An aspartate sits among leucines and methionines on the nitrate reductase delta subunit from Rhodobacterales, a negative charge in an otherwise greasy patch. That patch, built from helices and bordered by charged residues, is the site for a 78-residue minibinder.

The target: MSQKDSLKRSLEMLESRIESLPDEKRHLLQEDLHMLVERMLEAGLEPPKRVRQLDDFLMEERIEAQFDNMPV

The starting binder: SEEKIEMYEEQIEILKDILEEVEEGEVEDEEDEIFAQIIMIRAEANEELEDASEEAKEYLEEIIELAEEILEILERRR

Computed backbone of the complex, before any changes:
Amino acid sequence: MSQKDSLKRSLEMLESRIESLPDEKRHLLQEDLHMLVERMLEAGLEPPKRVRQLDDFLMEERIEAQFDNMPV
Amino acid sequence: SEEKIEMYEEQIEILKDILEEVEEGEVEDEEDEIFAQIIMIRAEANEELEDASEEAKEYLEEIIELAEEILEILERRR
């Protein structure tokens, strides 16, 4: 089994897990998803469109949550 | 429970072994496999932490900390 297959497999498993979580808990796995996506891109792999959209969506939610802790 | 705590302790030992191998540079041909494995371990630990007992939280936090240390080294080497 190639190392690139391991990245793909883990990405699929992580996406499935995030999709099965309640919406309010999805942020718990945001960083893990993002790091996998970045690692795949560095390896020359293209994550599925739905995963890229999920990654973008969760990143936006993380940024918005941080606004409550930022000084103006 | 004792059964869960034993599972956490075993996972911590595995992570420490992986950390040693990564620190020594002995895993160059397996870095993506290790990266994927550690990501999934950290993801599971973060999910479990939400509803964990105070005792389990201590073990889960150590699991996450070890996982993050391994990931930091792997990111520096890419």
């Amino acid at each position: 089994m190639s190392q690139k297959d391991s990245l793909k497999r883990s990405l699929e498993m992580l996406e499935s897990r995030i999709e099965s979580l309640p919406d309010e808990k999805r942020h718990l796995l945001q960083e893990d998803l993002h790091m996998l996506v970045e690692r795949m891109l560095e390896a020359g792999l293209e994550p599925p469109k739905r995963v890229r959209q999920l990654d973008d969506f969760l990143m936006e939610e993380r940024i918005e949550a941080q606004f409550d802790n930022m000084p103006v | 429970s004792e059964e869960k705590i034993e599972m956490y302790e075993e996972q911590i030992e595995i992570l420490k072994d992986i950390l040693e191998e990564v620190e020594e540079g002995e895993v160059e041909d397996e870095e993506d496999e290790i990266f994927a494995q550690i990501i999934m371990i950290r993801a599971e630990a973060n999910e479990e932490l939400e509803d964990a007992s105070e005792e389990a939280k201590e073990y889960l936090e150590e699991i996450i900390e070890l996982a993050e240390e391994i990931l930091e080294i792997l990111e520096r080497r890419r």

Every structure and outcome here comes from computer prediction, and none has been measured in the lab. Each step makes one or more swaps in the parent, the best design so far.

At the start, the binder's second helix makes most of the contacts. Its F35, I39 and M40 cover the nonpolar surface, while its R42 pairs with that aspartate, target D32. The third helix reaches target M35.

The first step, E33->D/F35->Y/R42->Y, is predicted to diminish binding sharply. In the parent, E33 rests on target S6, F35 lies against target M35, L36 and R39, and R42 forms salt bridges with target E31 and D32. The variant has no reliable placement on the target. Losing the positive charge is a plausible cause, though the three swaps can't be judged separately.

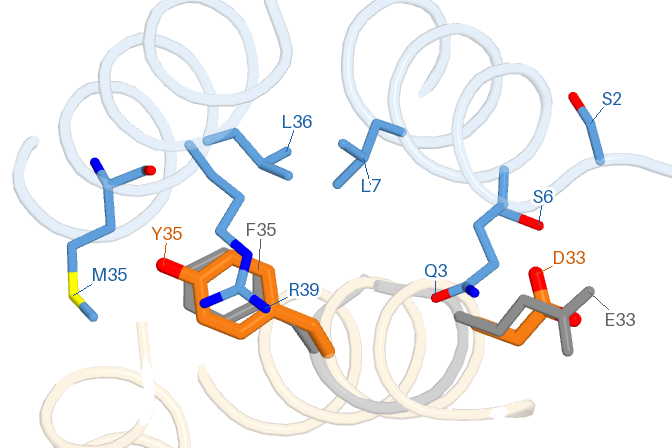
F35->Y and E33->D laid onto the parent's pose near target S6, M35, L36 and R39, with old side chains gray, new ones orange and target residues blue. Here and below, any dashes link polar atoms that lie close in one sampled model; the text goes by what most predictions agree on, which may be fewer bonds.

With E30->Q/R42->I, the design ranks far worse. Loop residue E30 only grazes target Q3, so suspicion falls on position 42, where isoleucine cannot pair with the target's acids. Again the binder finds no dependable pose, and again the arginine is missing.

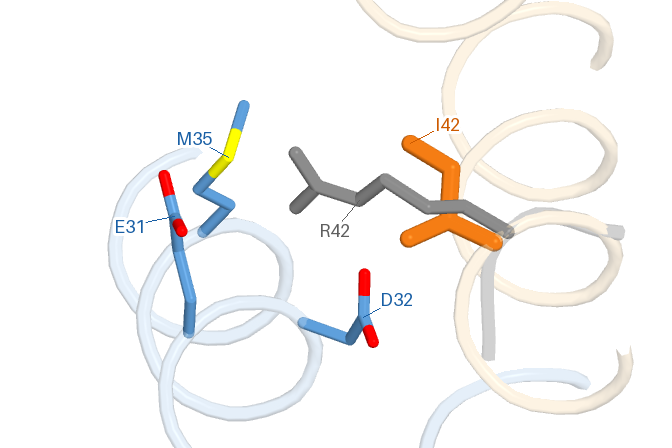
R42->I laid onto the parent's pose beside target E31, D32 and M35.

Next comes A36->R/E75->D, and the modelled interaction gets much weaker. A36 fits against target S6 and L7, while E75 leans on target M35 from the third helix. The new contacts are too uncertain to read, but a long, charged arginine probably struggles in a space that suits a methyl group.

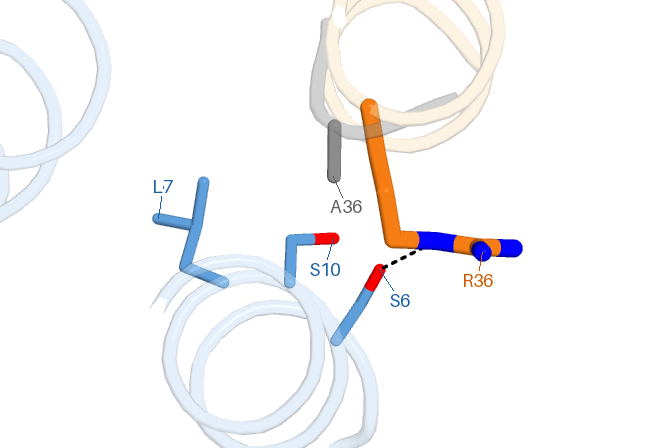
A36->R with target S6, L7 and S10.

A43->L, on its own, ranks far worse. The alanine, in the second helix, lies directly against target D32, and with leucine the binder no longer docks convincingly. The branched side chain may crowd the aspartate or cut it off from water.

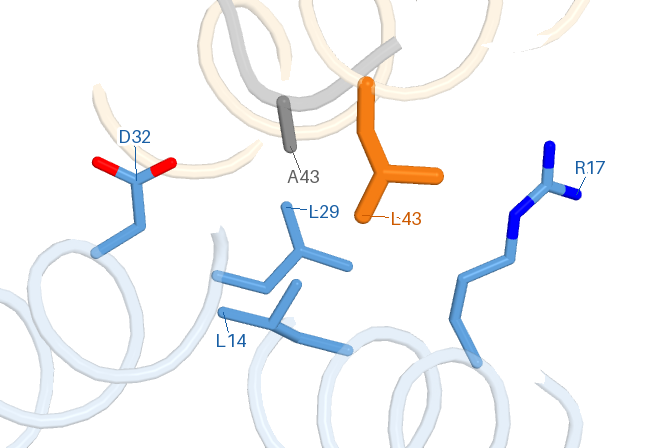
A43->L among target L14, R17, L29 and D32.

The swap E44->N leaves predicted binding about the same. Although position 44 is on the contact helix, neither side chain holds a lasting contact with the target here. The starting design remains the parent.

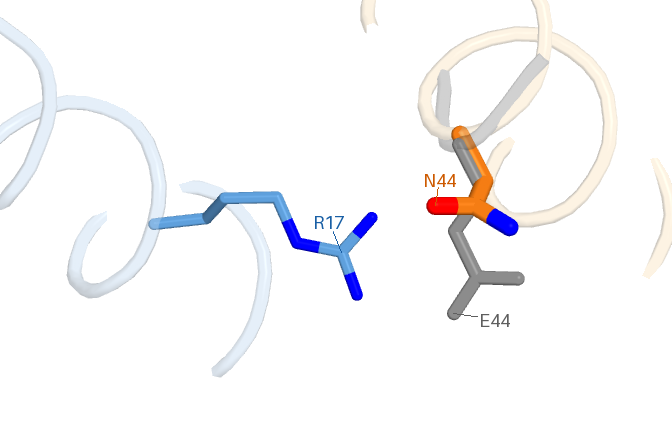
E44->N near target R17.

Under I39->F/E44->R/R78->F, the modelled interaction gets much weaker. In the parent, I39 nestles against target D32, M35 and L36, and the terminal R78 pairs with target E42. The variant's position is unresolved. A ring at 39 may be too large, an arginine at 44 may repel target R17, and a phenylalanine at 78 cannot keep the salt bridge.

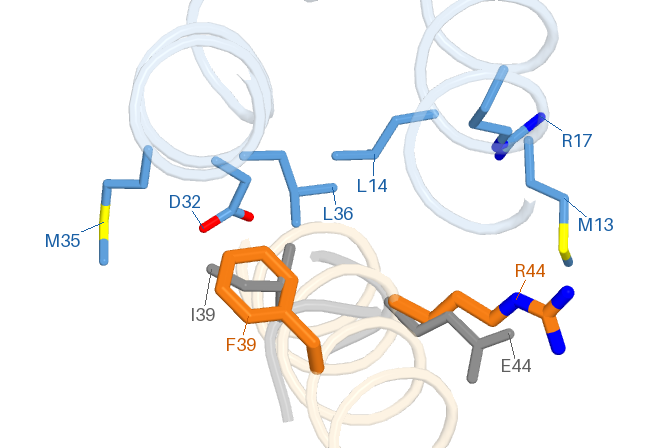
I39->F and E44->R with target R17, D32, M35 and L36.

N46->H is predicted to boost binding. The asparagine, on the second helix, only brushes target L28 and D32, whereas histidine makes a hydrogen bond to that aspartate. An acid in greasy surroundings likely benefits from another polar partner, enough to outweigh the lost contact between binder E75 and target M35. This design becomes the parent.

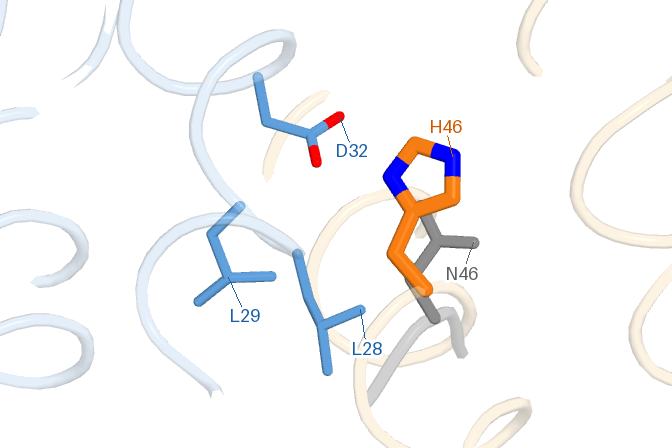
N46->H beside target L28, L29 and D32.

The step A36->G/M40->L/R78->N ranks better. Glycine gives up alanine's packing against target S6 and L7, and leucine covers target S10, M13 and L14 just as methionine did. Asparagine drops the salt bridge to target E42 but also removes a positive charge next to target R39. Elsewhere, binder A43 now meets target L29 and binder E44 pairs with target R17, suggesting that the helix settles more snugly. No single swap can claim the gain, and all three carry forward.

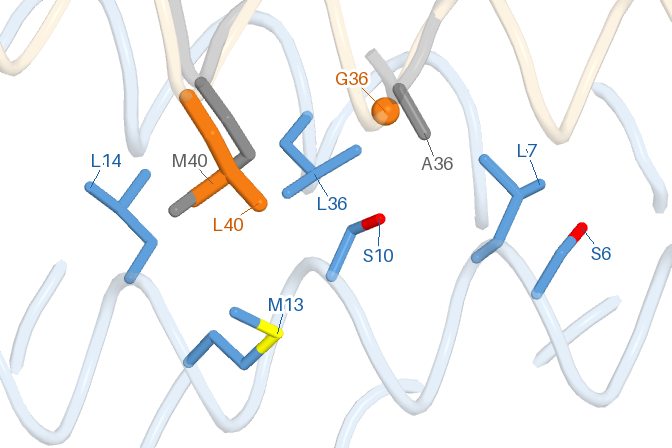
M40->L and A36->G with target S6, L7, S10, M13 and L14.

With L71->W, the modelled interaction gets much weaker. Both side chains touch target M35 from the third helix, but other contacts vanish: binder A43 with target L29, binder E44 with target R17, and a backbone hydrogen bond from binder L74 to target R39. The bulky indole seems to act as a wedge, keeping its own contact while prying others apart.

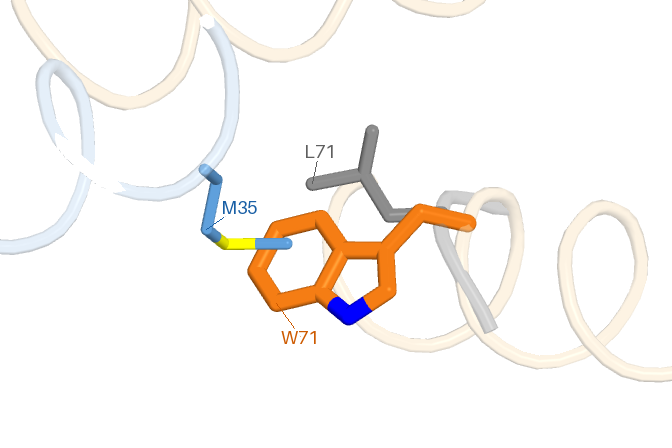
L71->W next to target M35.

The pair E9->Q/E47->I is predicted to boost binding. Position 9, on the first helix, has no regular contact before or after. At 47, glutamate forms a salt bridge with target R17 and touches L21, while isoleucine lies against target R17, L21 and L29. That broader nonpolar contact is the likelier cause, especially with binder E44 available to pair with the arginine. Both swaps join the parent.

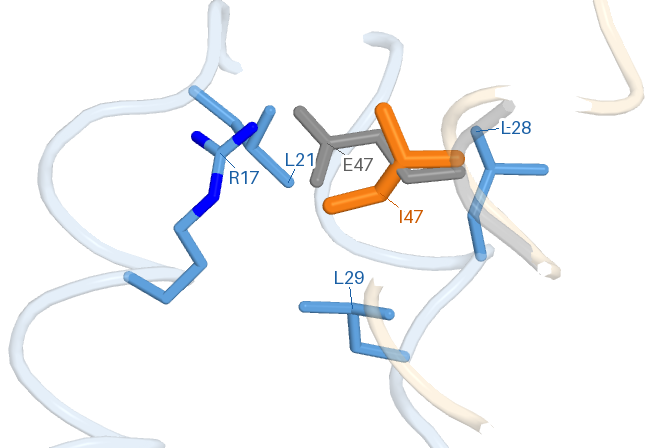
E47->I among target R17, L21, L28 and L29.

A43->M/L71->F ranks worse. Methionine keeps alanine's contact with target L29 and reaches target L14 and R17, but leaves target D32. Phenylalanine stays on target M35. Meanwhile, binder I39 loses target L36, binder D51 loses its salt bridge to target K25, and the L74 backbone bond disappears. Extra bulk at either position may be shifting the binder.

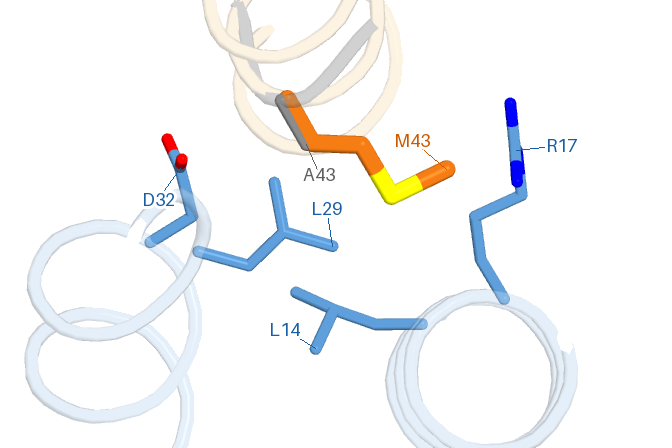
A43->M with target L14, R17, L29 and D32.

F35->W/N78->R is predicted to diminish binding greatly. Tryptophan adds target L7 to phenylalanine's contacts. In this parent N78 hydrogen-bonds to target E42, and arginine turns that into a salt bridge while restoring the like charge near target R39. Binder E75 gains a salt bridge to R39, but the H46 and L74 hydrogen bonds go, as does L71's contact with target M35. The new contacts apparently cost more than they return.

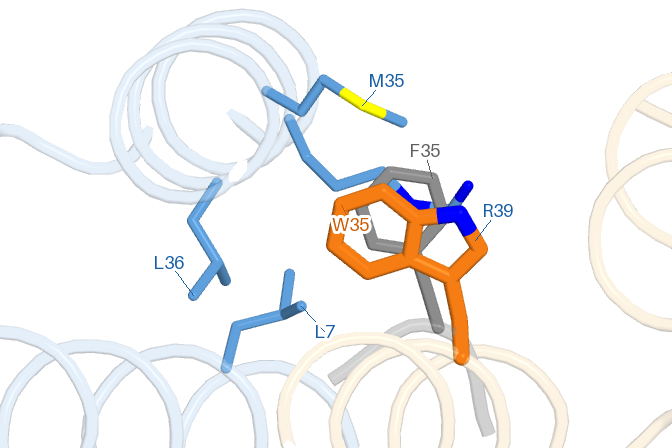
F35->W against target L7, M35, L36 and R39.

After G36->Q/I39->K/E75->Q, the design ranks far worse. The binder adopts a different pose, with Q36 against target L36 and R39, where glycine hardly touched the target. K39 holds none of isoleucine's contacts, and Q75 lets go of target M35. Lysine might look like a partner for target D32, but this spot probably needs a side chain that suits the neighbouring M35 and L36.

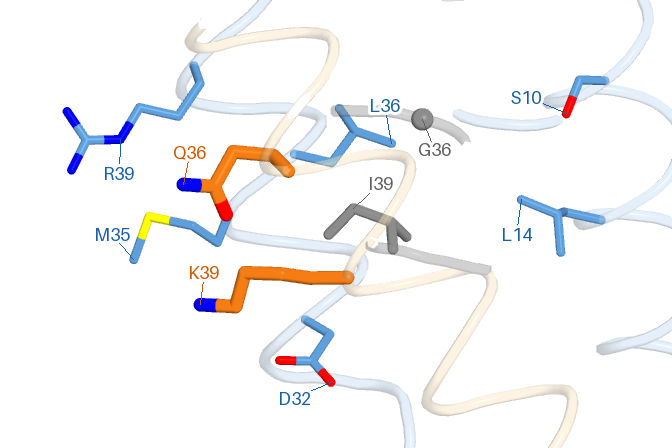
I39->K and G36->Q with target D32, M35, L36 and R39.

The modelled interaction gets weaker with E33->K/L40->F. E33 packs against target S6 and shares a backbone hydrogen bond with it, while lysine only skims it. Phenylalanine keeps target M13 and L14 but loses S10, and binder I39 slips off target L36. Either swap could be loosening this stretch of helix.

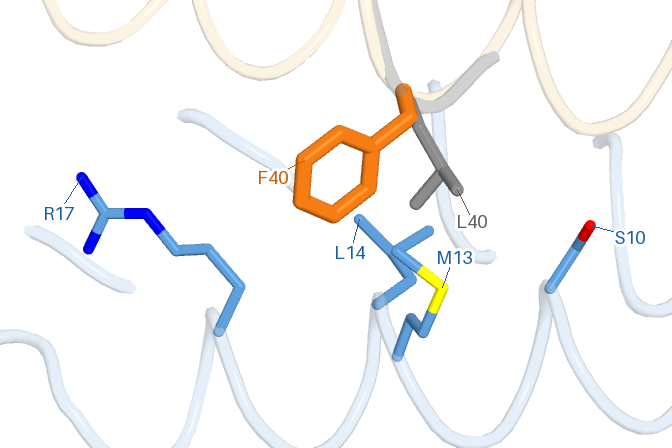
L40->F beside target S10, M13, L14 and R17.

I39->L/L71->F/E75->R is predicted to diminish binding. L39 and F71 touch the same target residues as their predecessors, while R75 leaves target M35. Binder E33 stops packing against target S6, binder A43 parts from target L29, and the L74 backbone bond is lost. The contacts don't single out a culprit, although every variant with a ring at 71 loses that bond.

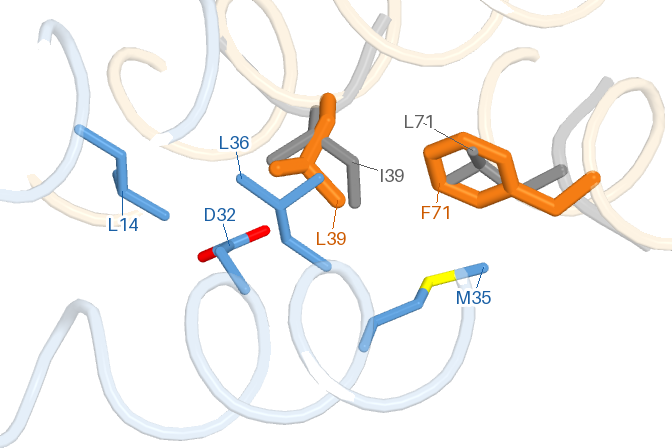
I39->L and L71->F with target L14, D32, M35 and L36.

E30->V ranks about level with the parent. Glutamate and valine alike make only glancing contact with target Q3 from the loop, so the side chain seems to matter little. The swap is not kept.

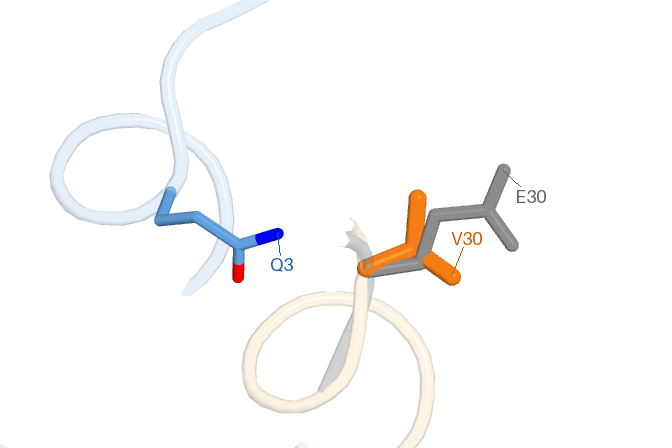
E30->V near target Q3.

The best design overall carries E9->Q/A36->G/M40->L/N46->H/E47->I/R78->N. It ranks far better than the start, and its interface is predicted with confidence.

Its sequence: SEEKIEMYQEQIEILKDILEEVEEGEVEDEEDEIFGQIILIRAEAHIELEDASEEAKEYLEEIIELAEEILEILERRN

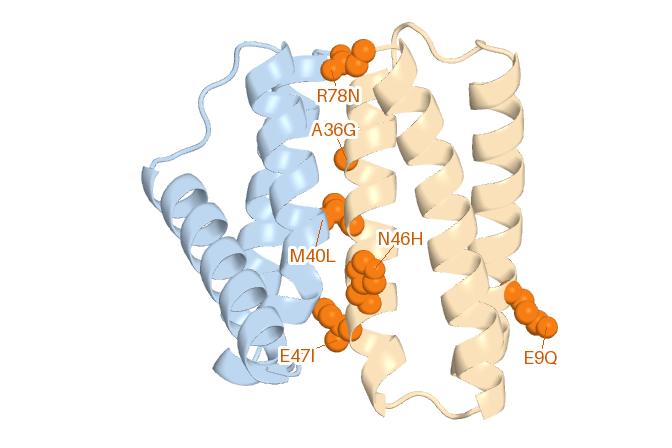
The whole final complex, with the target pale blue, the binder pale orange and side chains that differ from the start as orange spheres.

For this target, the predictions favor a closely fitting helix that gives target D32 polar partners: arginine at binder position 42 and histidine at 46. Around them belong nonpolar side chains, with F35 and I39 over target M35 and L36, L40 over target M13 and L14, and I47 over target L21 and L29. Binder L71 adds cover for target M35 from the third helix.

At the rim, the favored binder meets the target's bases with acids. Binder E31 and D32 pair with target R39, E44 with target R17, and D51 with target K25. A neutral N78 reaches target E42 without putting a positive charge beside R39.

The predictions also favor small residues at 36 and 43. The clearest things to avoid are leucine at 43 and tryptophan at 71, each costly on its own. Steps with several swaps add softer warnings against removing R42, replacing I39, or enlarging positions 35, 36 and 40. On this surface, a bigger side chain that touches more of the target often comes with contacts lost elsewhere.